# Changes to a minibinder against an Endozoicomonas bactofilin

The target was a bactofilin family protein from Endozoicomonas.

Target sequence: MFSHNKDTDKNSSNGATTLISAETTINGDISFSGSVHIEGNVQGNITSDNGQLTIIKTANIEGDIHAQNMTIYGTVNGNVYAEEYLELISGAVINGKVFYNVIEVAKGAQVNGTIEYRSSSEINKNVKSADNIEHLDSNVKEVTFRAGH

Starting binder sequence: NDDDDGGDDEYEIKVILIRDKARGDYDLRIIAEINGRFMVRKVNIKDVSGLRRRLKRLFPRLSNREFNLVADIVIKGARMLIEAFKAQ

A model of the two together, with the target as the first chain:
């Protein structure tokens, strides 16, 4: 009987976690709530109403992903829309645009595209018109400081 | 070729200030890459008063040395940008 758990005591994970195994390929869009761990391939968009999305190192996503909280170890070929929190782990690869509210990127993670801050409401809205505001807004100013190489 | 300069950090820190005319304040965005770690943070400010203490809560994983560097840069950048808005 498996009677004793690890001594990794932390808080137990709440709610059910859905696993999509490494040998699975899904062609089509996925909508979920709660926690989802994806180890396999998805050709389509992934949308969450309220949940945690984890893209495991073996996973390859071809499409856009929307979720409140994301942790990405694997590869996403498409845009990433993280409404509250995004963590990119070493070895993660995003080929596309990343829209985030709060982000943390580990050394060795790659974003081959753009990284753009958006408020949670802006990330959550459906785009029915071109909302790519590329104009120089007079209410936005910035400065960059560099040192090293 | 530049060798390390006595332990100084490598960094790129972008400070973005978004004026909200309705509230009369600013949304400050910080995009910091320092020593291989990439971080993005936001905070609402009216000026730079007390900003260092608020930044400490936003960057809990930085060492004291790294934090002092980031905070000095962010405060300098935010002050410059506020003054630029006021020069209109």
């Amino acid at each position: 009987m498996f009677s004793h758990n690890k001594d990794t005591d932390k808080n137990s994970s709440n709610g059910a976690t859905t696993l999509i195994s490494a040998e699975t390929t899904i062609n089509g869009d996925i909508s979920f709530s709660g926690s989802v761990h994806i180890e396999g391939n998805v050709q389509g968009n992934i949308t969450s109403d309220n949940g945690q999305l984890t893209i495991i190192k073996t996973a390859n996503i071809e499409g856009d992903i929307h979720a409140q909280n994301m942790t990405i170890y694997g590869t996403v070929n498409g845009n990433v829309y993280a409404e509250e929190y995004l963590e990119l782990i070493s070895g993660a690869v995003i080929n596309g645009k990343v829209f985030y509210n709060v982000i943390e990127v580990a050394k060795g993670a790659q974003v081959n595209g753009t990284i753009e801050y958006r408020s949670s409401s802006e990330i959550n809205k459906n785009v029915k018109s071109a909302d790519n505001i590329e104009h120089l807004d007079s209410n936005v100013k910035e400065v960059t400081f560099r040192a090293g190489h | 070729n530049d060798d390390d300069d006595g332990g100084d950090d490598e960094y790129e820190i972008k400070v973005i200030l978004i004026r909200d005319k309705a509230r009369g304040d600013y949304d400050l965005r910080i995009i910091a890459e320092i020593n291989g770690r990439f971080m993005v943070r936001k905070v609402n400010i009216k000026d730079v008063s007390g900003l260092r203490r608020r930044l400490k809560r936003l960057f809990p994983r930085l060492s004291n040395r790294e934090f002092n560097l980031v905070a000095d840069i962010v405060i300098k950048g935010a002050r410059m940008l506020i003054e630029a808005f006021k020069a209109q």

All structures and binding outcomes here were computed from predicted complexes, and none was measured.

## Step 1: E10K+Y11S

Both changes fell in the binder's first strand. Glu10 grazed target Ala147 and Gly148, while Tyr11 lay against target Phe145, Arg146 and Ala147 and shared a backbone hydrogen bond with Ala147. The modelled interaction became weaker, and the pair was dropped. The variant could not be placed reliably on the target. Losing the aromatic ring was a plausible cause, although the charge reversal could also have contributed.

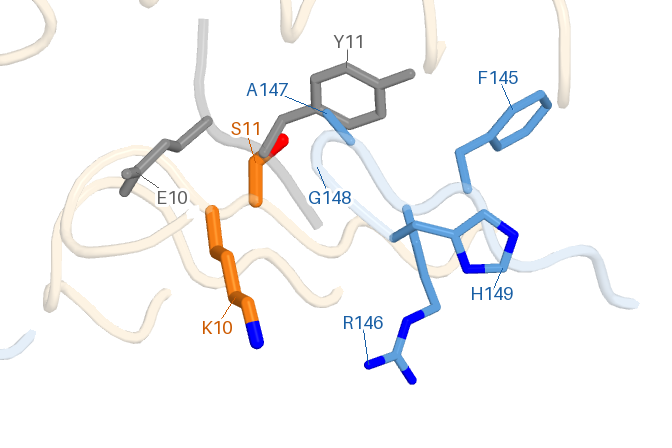
E10K+Y11S near target residues Phe145 to His149, with old side chains in gray, new ones in orange and the target in blue. Each close-up shows one of several predicted models, with close polar atoms joined by dashes; the text counts only contacts that most of the models share.

## Step 2: D2F

Binder Asp2, in the first helix, made only slight contact with target His149. Predicted affinity was essentially unchanged, and the parent sequence stayed. Phe2 found no consistent partner, suggesting that this position was peripheral.

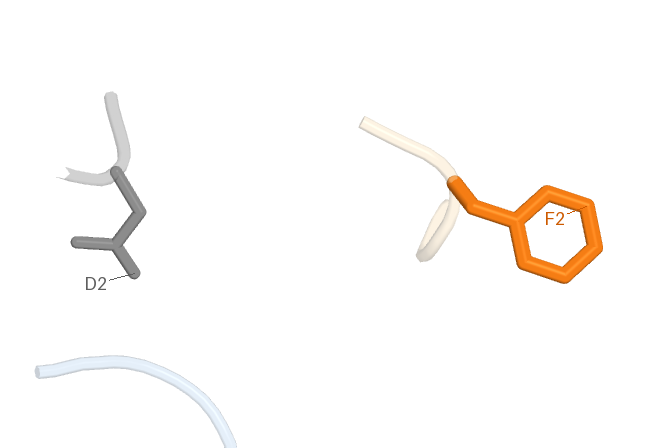
D2F, with the old binder laid onto the new pose and no target residue near enough to draw.

## Step 3: E10L

Binder Glu10, at the fringe of target Ala147 and Gly148, was changed alone. The modelled interaction held steady, and leucine was not adopted. Leu10 rested against Gly148, but a glycine offers little surface to bury. The negative charge appeared dispensable.

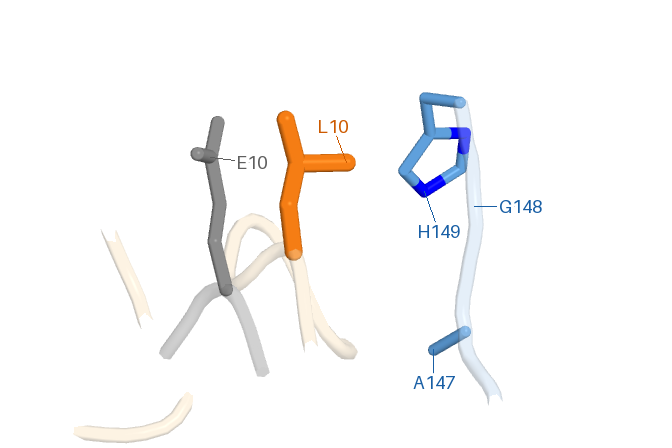
E10L beside target Ala147, Gly148 and His149.

## Step 4: I13Y

Binder Ile13, in the first strand, formed a backbone hydrogen bond with target Phe145. Tyrosine gave lower predicted affinity and was discarded. No dependable pose emerged. A backbone bond needs no particular side chain, so the larger ring may have crowded its neighbours and disturbed the strand pairing.

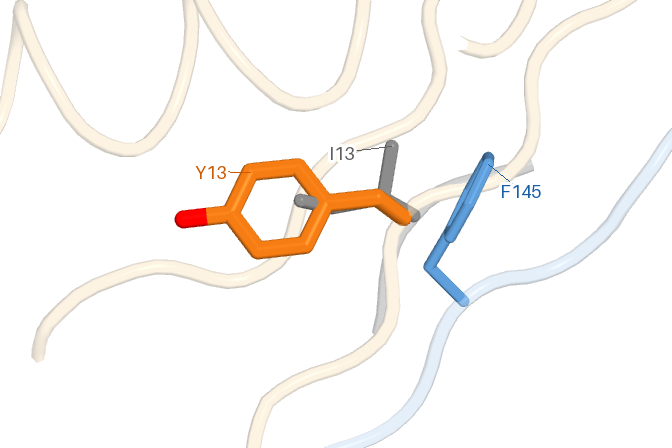
I13Y beside target Phe145.

## Step 5: Y11I

Binder Tyr11, which covered target Phe145 to Ala147, was replaced with isoleucine. The modelled interaction weakened, so the parent sequence was retained. The binding mode was again uncertain. Isoleucine is hydrophobic and well suited to strands, so this result, together with step 1, suggested a need for tyrosine's broad ring or its hydroxyl.

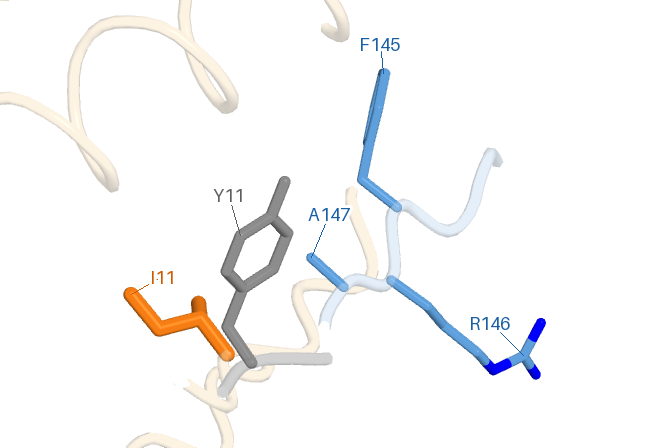
Y11I near target Phe145, Arg146 and Ala147, with the variant laid onto the earlier design's pose.

## Step 6: L81I

Binder Leu81, in the third helix, sat against target Lys141, Glu142 and Val143. Isoleucine left predicted affinity about level and was not kept. Ile81 met the same residues, so the site apparently accepted either branching of a nonpolar side chain this size.

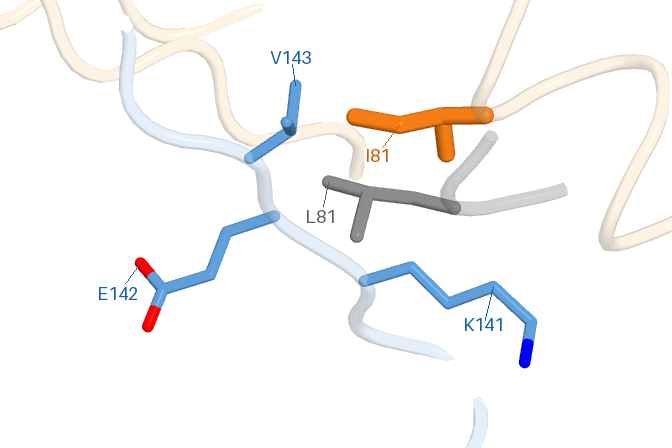
L81I against target Lys141, Glu142 and Val143.

## Step 7: L17D+M80Q

Binder Leu17, in the first strand, was hydrogen-bonded through its backbone to target Lys141, and Met80, in the third helix, brushed target Val143 and Phe145. Predicted affinity fell sharply, and both changes were abandoned. The prediction yielded no trustworthy arrangement of the complex. Aspartate is a poor strand former, and both changes put polar groups in place of nonpolar ones, so either could have been responsible.

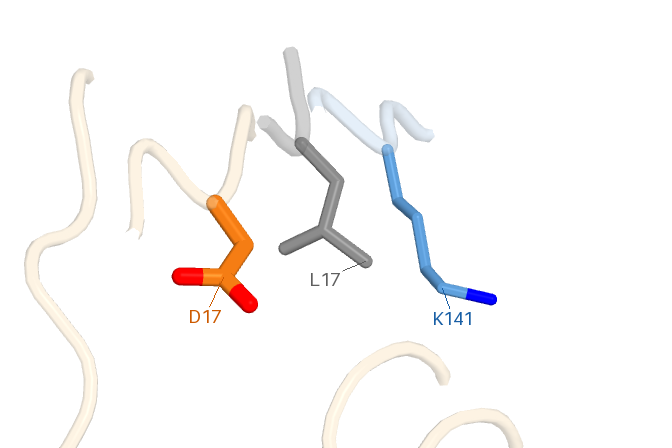
L17D beside target Lys141.

## Step 8: K14R+V40D

Binder Lys14, in the first strand, lightly touched target Glu142, Val143 and Thr144. Val40, in the third strand, packed against target Tyr100 and Ile103 and made a backbone hydrogen bond with Ile103. The modelled interaction grew stronger, and this variant became the parent sequence.

Arg14 formed a salt bridge with Glu142 and leaned on Thr144. Asp40 gave up packing against Ile103 but kept the backbone bond, stayed against Tyr100 and gained a hydrogen bond to it. Arginine's longer reach and aspartate's ability to accept a bond from a tyrosine hydroxyl could each have helped, but neither change was tested alone.

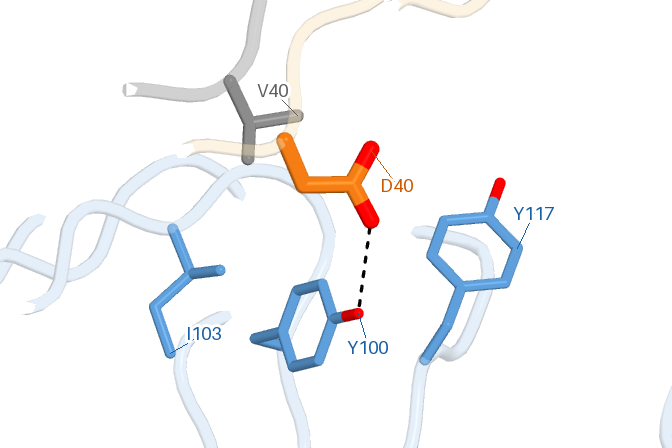
V40D with target Tyr100, Ile103 and Tyr117.

## Step 9: L81K

Lysine replaced binder Leu81 where it met target Lys141, Glu142 and Val143. Much lower predicted affinity followed, and the leucine remained. The variant had no well-defined pose. Given that isoleucine had been tolerated, the likely problem was a charge placed against nonpolar Val143, perhaps with repulsion from Lys141.

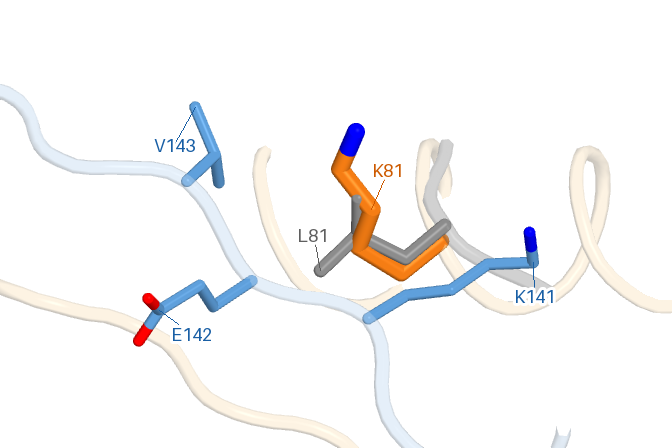
L81K near target Lys141, Glu142 and Val143.

## Step 10: F38G

Binder Phe38, in the third strand, lay on target Ile103 and Val105 and had a backbone hydrogen bond to Val105. The modelled interaction was about as strong with glycine, and the parent sequence stood. The pose shifted, however, and Gly38 made no lasting target contact. Binder Arg29 also left target Tyr117, and binder Arg37 lost its packing and salt bridge with target Glu104. These losses did not explain the level outcome, though the ring seemed to help set the binder's position.

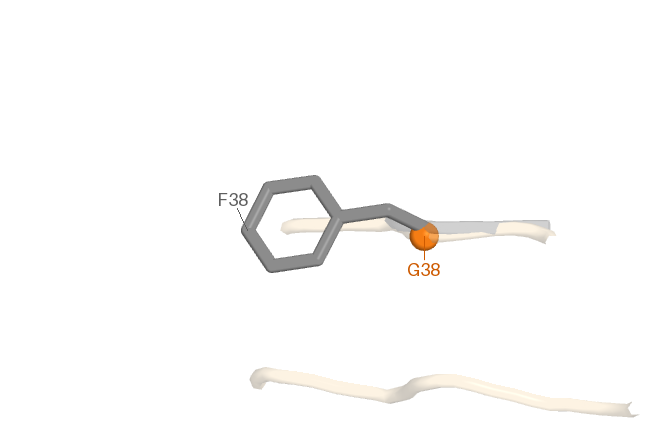
F38G, with the old binder laid onto the new pose and no target residue within drawing range.

## Step 11: K42Y

Binder Lys42, also in the third strand, packed against target Tyr117 and hydrogen-bonded to it. There was little difference in predicted affinity, and tyrosine was not carried forward. Tyr42 bonded to target Asn101 instead, probably an even trade of polar partners.

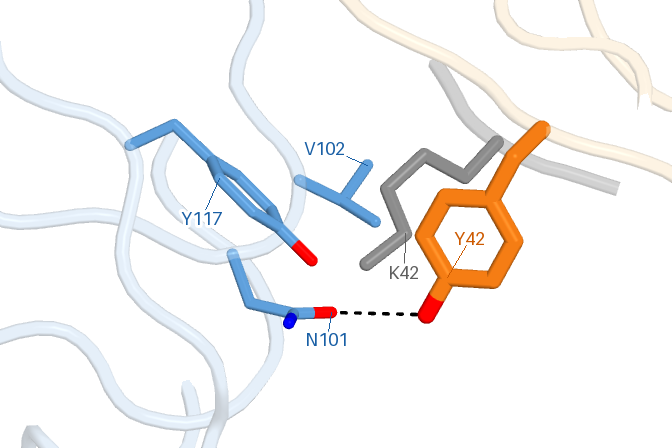
K42Y among target Asn101, Val102 and Tyr117.

## Step 12: G36V+L81Q

Binder Gly36, in a loop, skimmed target Val105 and Lys107, while Leu81 still covered target Lys141 to Val143. The pair made the modelled interaction far weaker and was rejected. Its placement on the target was unresolved. A polar residue at 81 would fit the pattern of steps 6 and 9, but valine might also have strained a loop that relied on glycine's flexibility.

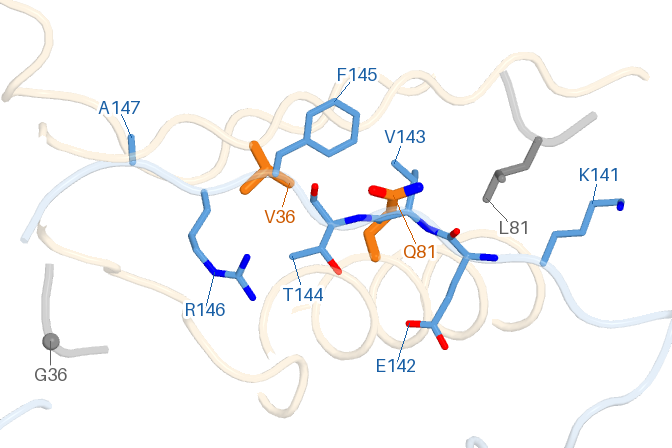
G36V+L81Q with target residues Lys141 to Ala147, the variant laid onto the earlier design's pose.

## Step 13: R61Q

Binder Arg61, in a loop, lay against target Glu87 and formed a salt bridge with it. Predicted affinity scarcely moved, so arginine stayed. Gln61 only grazed target Glu104. Binder Arg37 lost its packing and salt bridge with Glu104, and binder Lys42 no longer rested on target Tyr117. These contacts may have contributed little, as is common for salt bridges exposed to water.

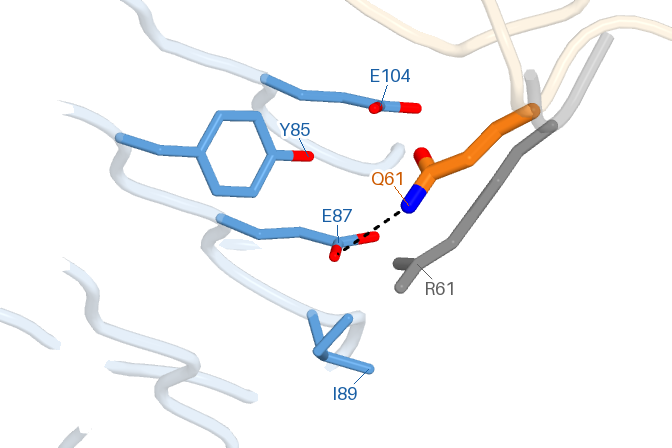
R61Q with target Tyr85, Glu87, Ile89 and Glu104.

## Step 14: R41K

Binder Arg41, in the third strand, packed against target Val102, donated a hydrogen bond to the backbone of target Ile103 and paired with the charge of target Glu104. With lysine the modelled interaction became much stronger, making this the new parent sequence.

Lys41 kept the Val102 contact and the salt bridge but lost the bond to Ile103, while neighbouring binder Lys42 gained a hydrogen bond to target Asn101. The slimmer side chain may have let the strand settle more comfortably, although the contacts alone did not account for so large a gain.

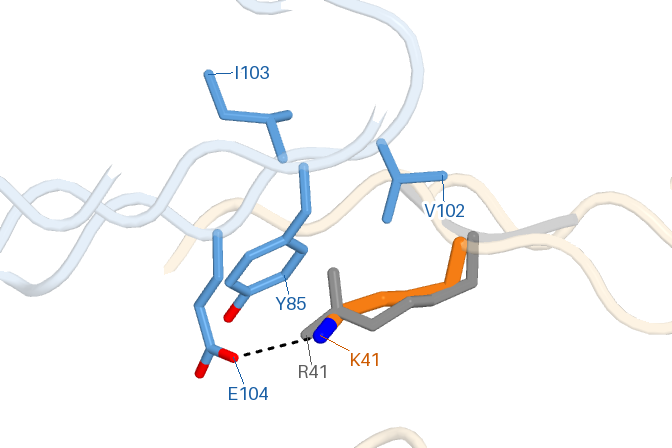
R41K with target Tyr85, Val102, Ile103 and Glu104.

## Step 15: F85L

Binder Phe85, in the third helix, rested on target Asn139, Val140 and Lys141. Predicted affinity was higher with leucine, which entered the parent sequence. Leu85 still met Asn139 and Lys141 but not Val140, and binder Ala84 ceased to pack against Lys141. The gain therefore did not come with added contacts. A smaller residue that favors helices may simply have fitted better.

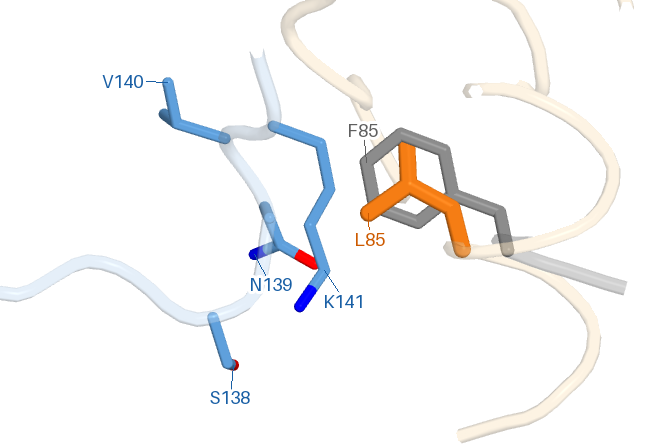
F85L beside target Ser138, Asn139, Val140 and Lys141.

## Step 16: G77A

Binder Gly77, in the third helix, was in marginal contact with target Val143 and Phe145. Alanine neither strengthened nor weakened the modelled interaction appreciably and was left out. Its methyl group lay against Phe145, so there seemed to be room for it but little to gain.

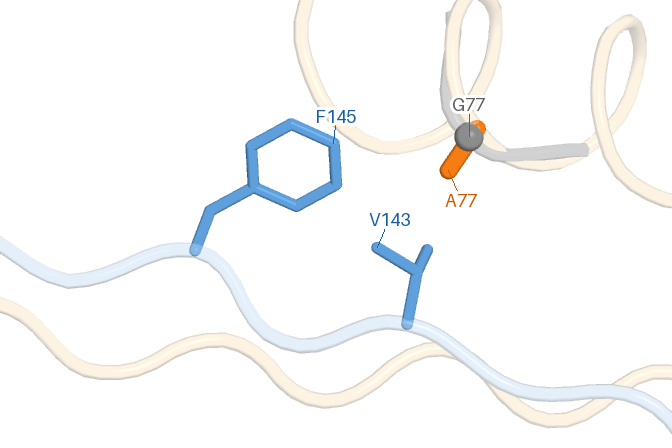
G77A near target Val143 and Phe145.

## Final design

The best design was that of step 15, carrying K14R+V40D+R41K+F85L. Its predicted affinity was far higher than that of the starting binder, and its interface was modelled with confidence.

Final binder sequence: NDDDDGGDDEYEIRVILIRDKARGDYDLRIIAEINGRFMDKKVNIKDVSGLRRRLKRLFPRLSNREFNLVADIVIKGARMLIEALKAQ

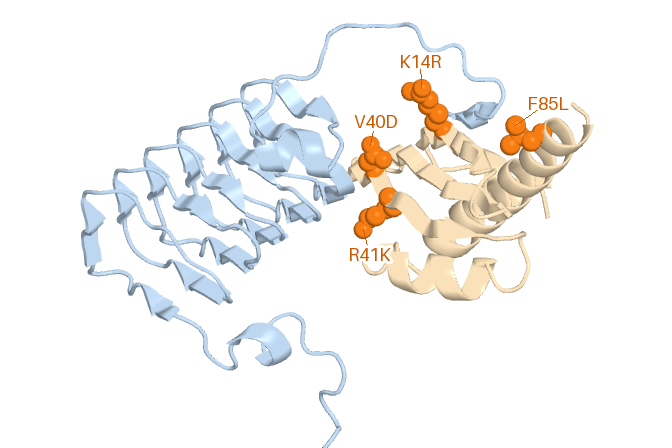
The whole final complex, with the target in pale blue, the binder in pale orange and side chains that differ from the start as orange spheres.

## What the predictions favored

The predictions favored a binder that paired backbones with two stretches of the target. Binder residues 11, 13, 15, 17 and 19 ran antiparallel to target Asn139 to Ala147. Along this strand, tyrosine was preferred at 11 and isoleucine over tyrosine at 13. Binder Glu12 and Arg14 supplied charges complementary to target Arg146 and Glu142.

Binder Phe38 and Asp40 paired with target Val105 and Ile103. Here the models favored lysine over arginine at 41, facing target Glu104. An acceptor at 40 for target Tyr100 also looked useful, though it shared the credit with Arg14.

The binder's third helix covered target Asn139 to Phe145 and did best with mid-sized nonpolar side chains, namely leucine or isoleucine at 81 and leucine at 85. The changes tried singly at binder positions 2, 10, 38, 42, 61 and 77 made little predicted difference, although glycine at 38 moved the pose.

The predictions argued against a charged side chain at binder position 81, loss of the tyrosine at 11 and added bulk at 13. L17D+M80Q and G36V+L81Q were also strongly disfavored, but only as pairs.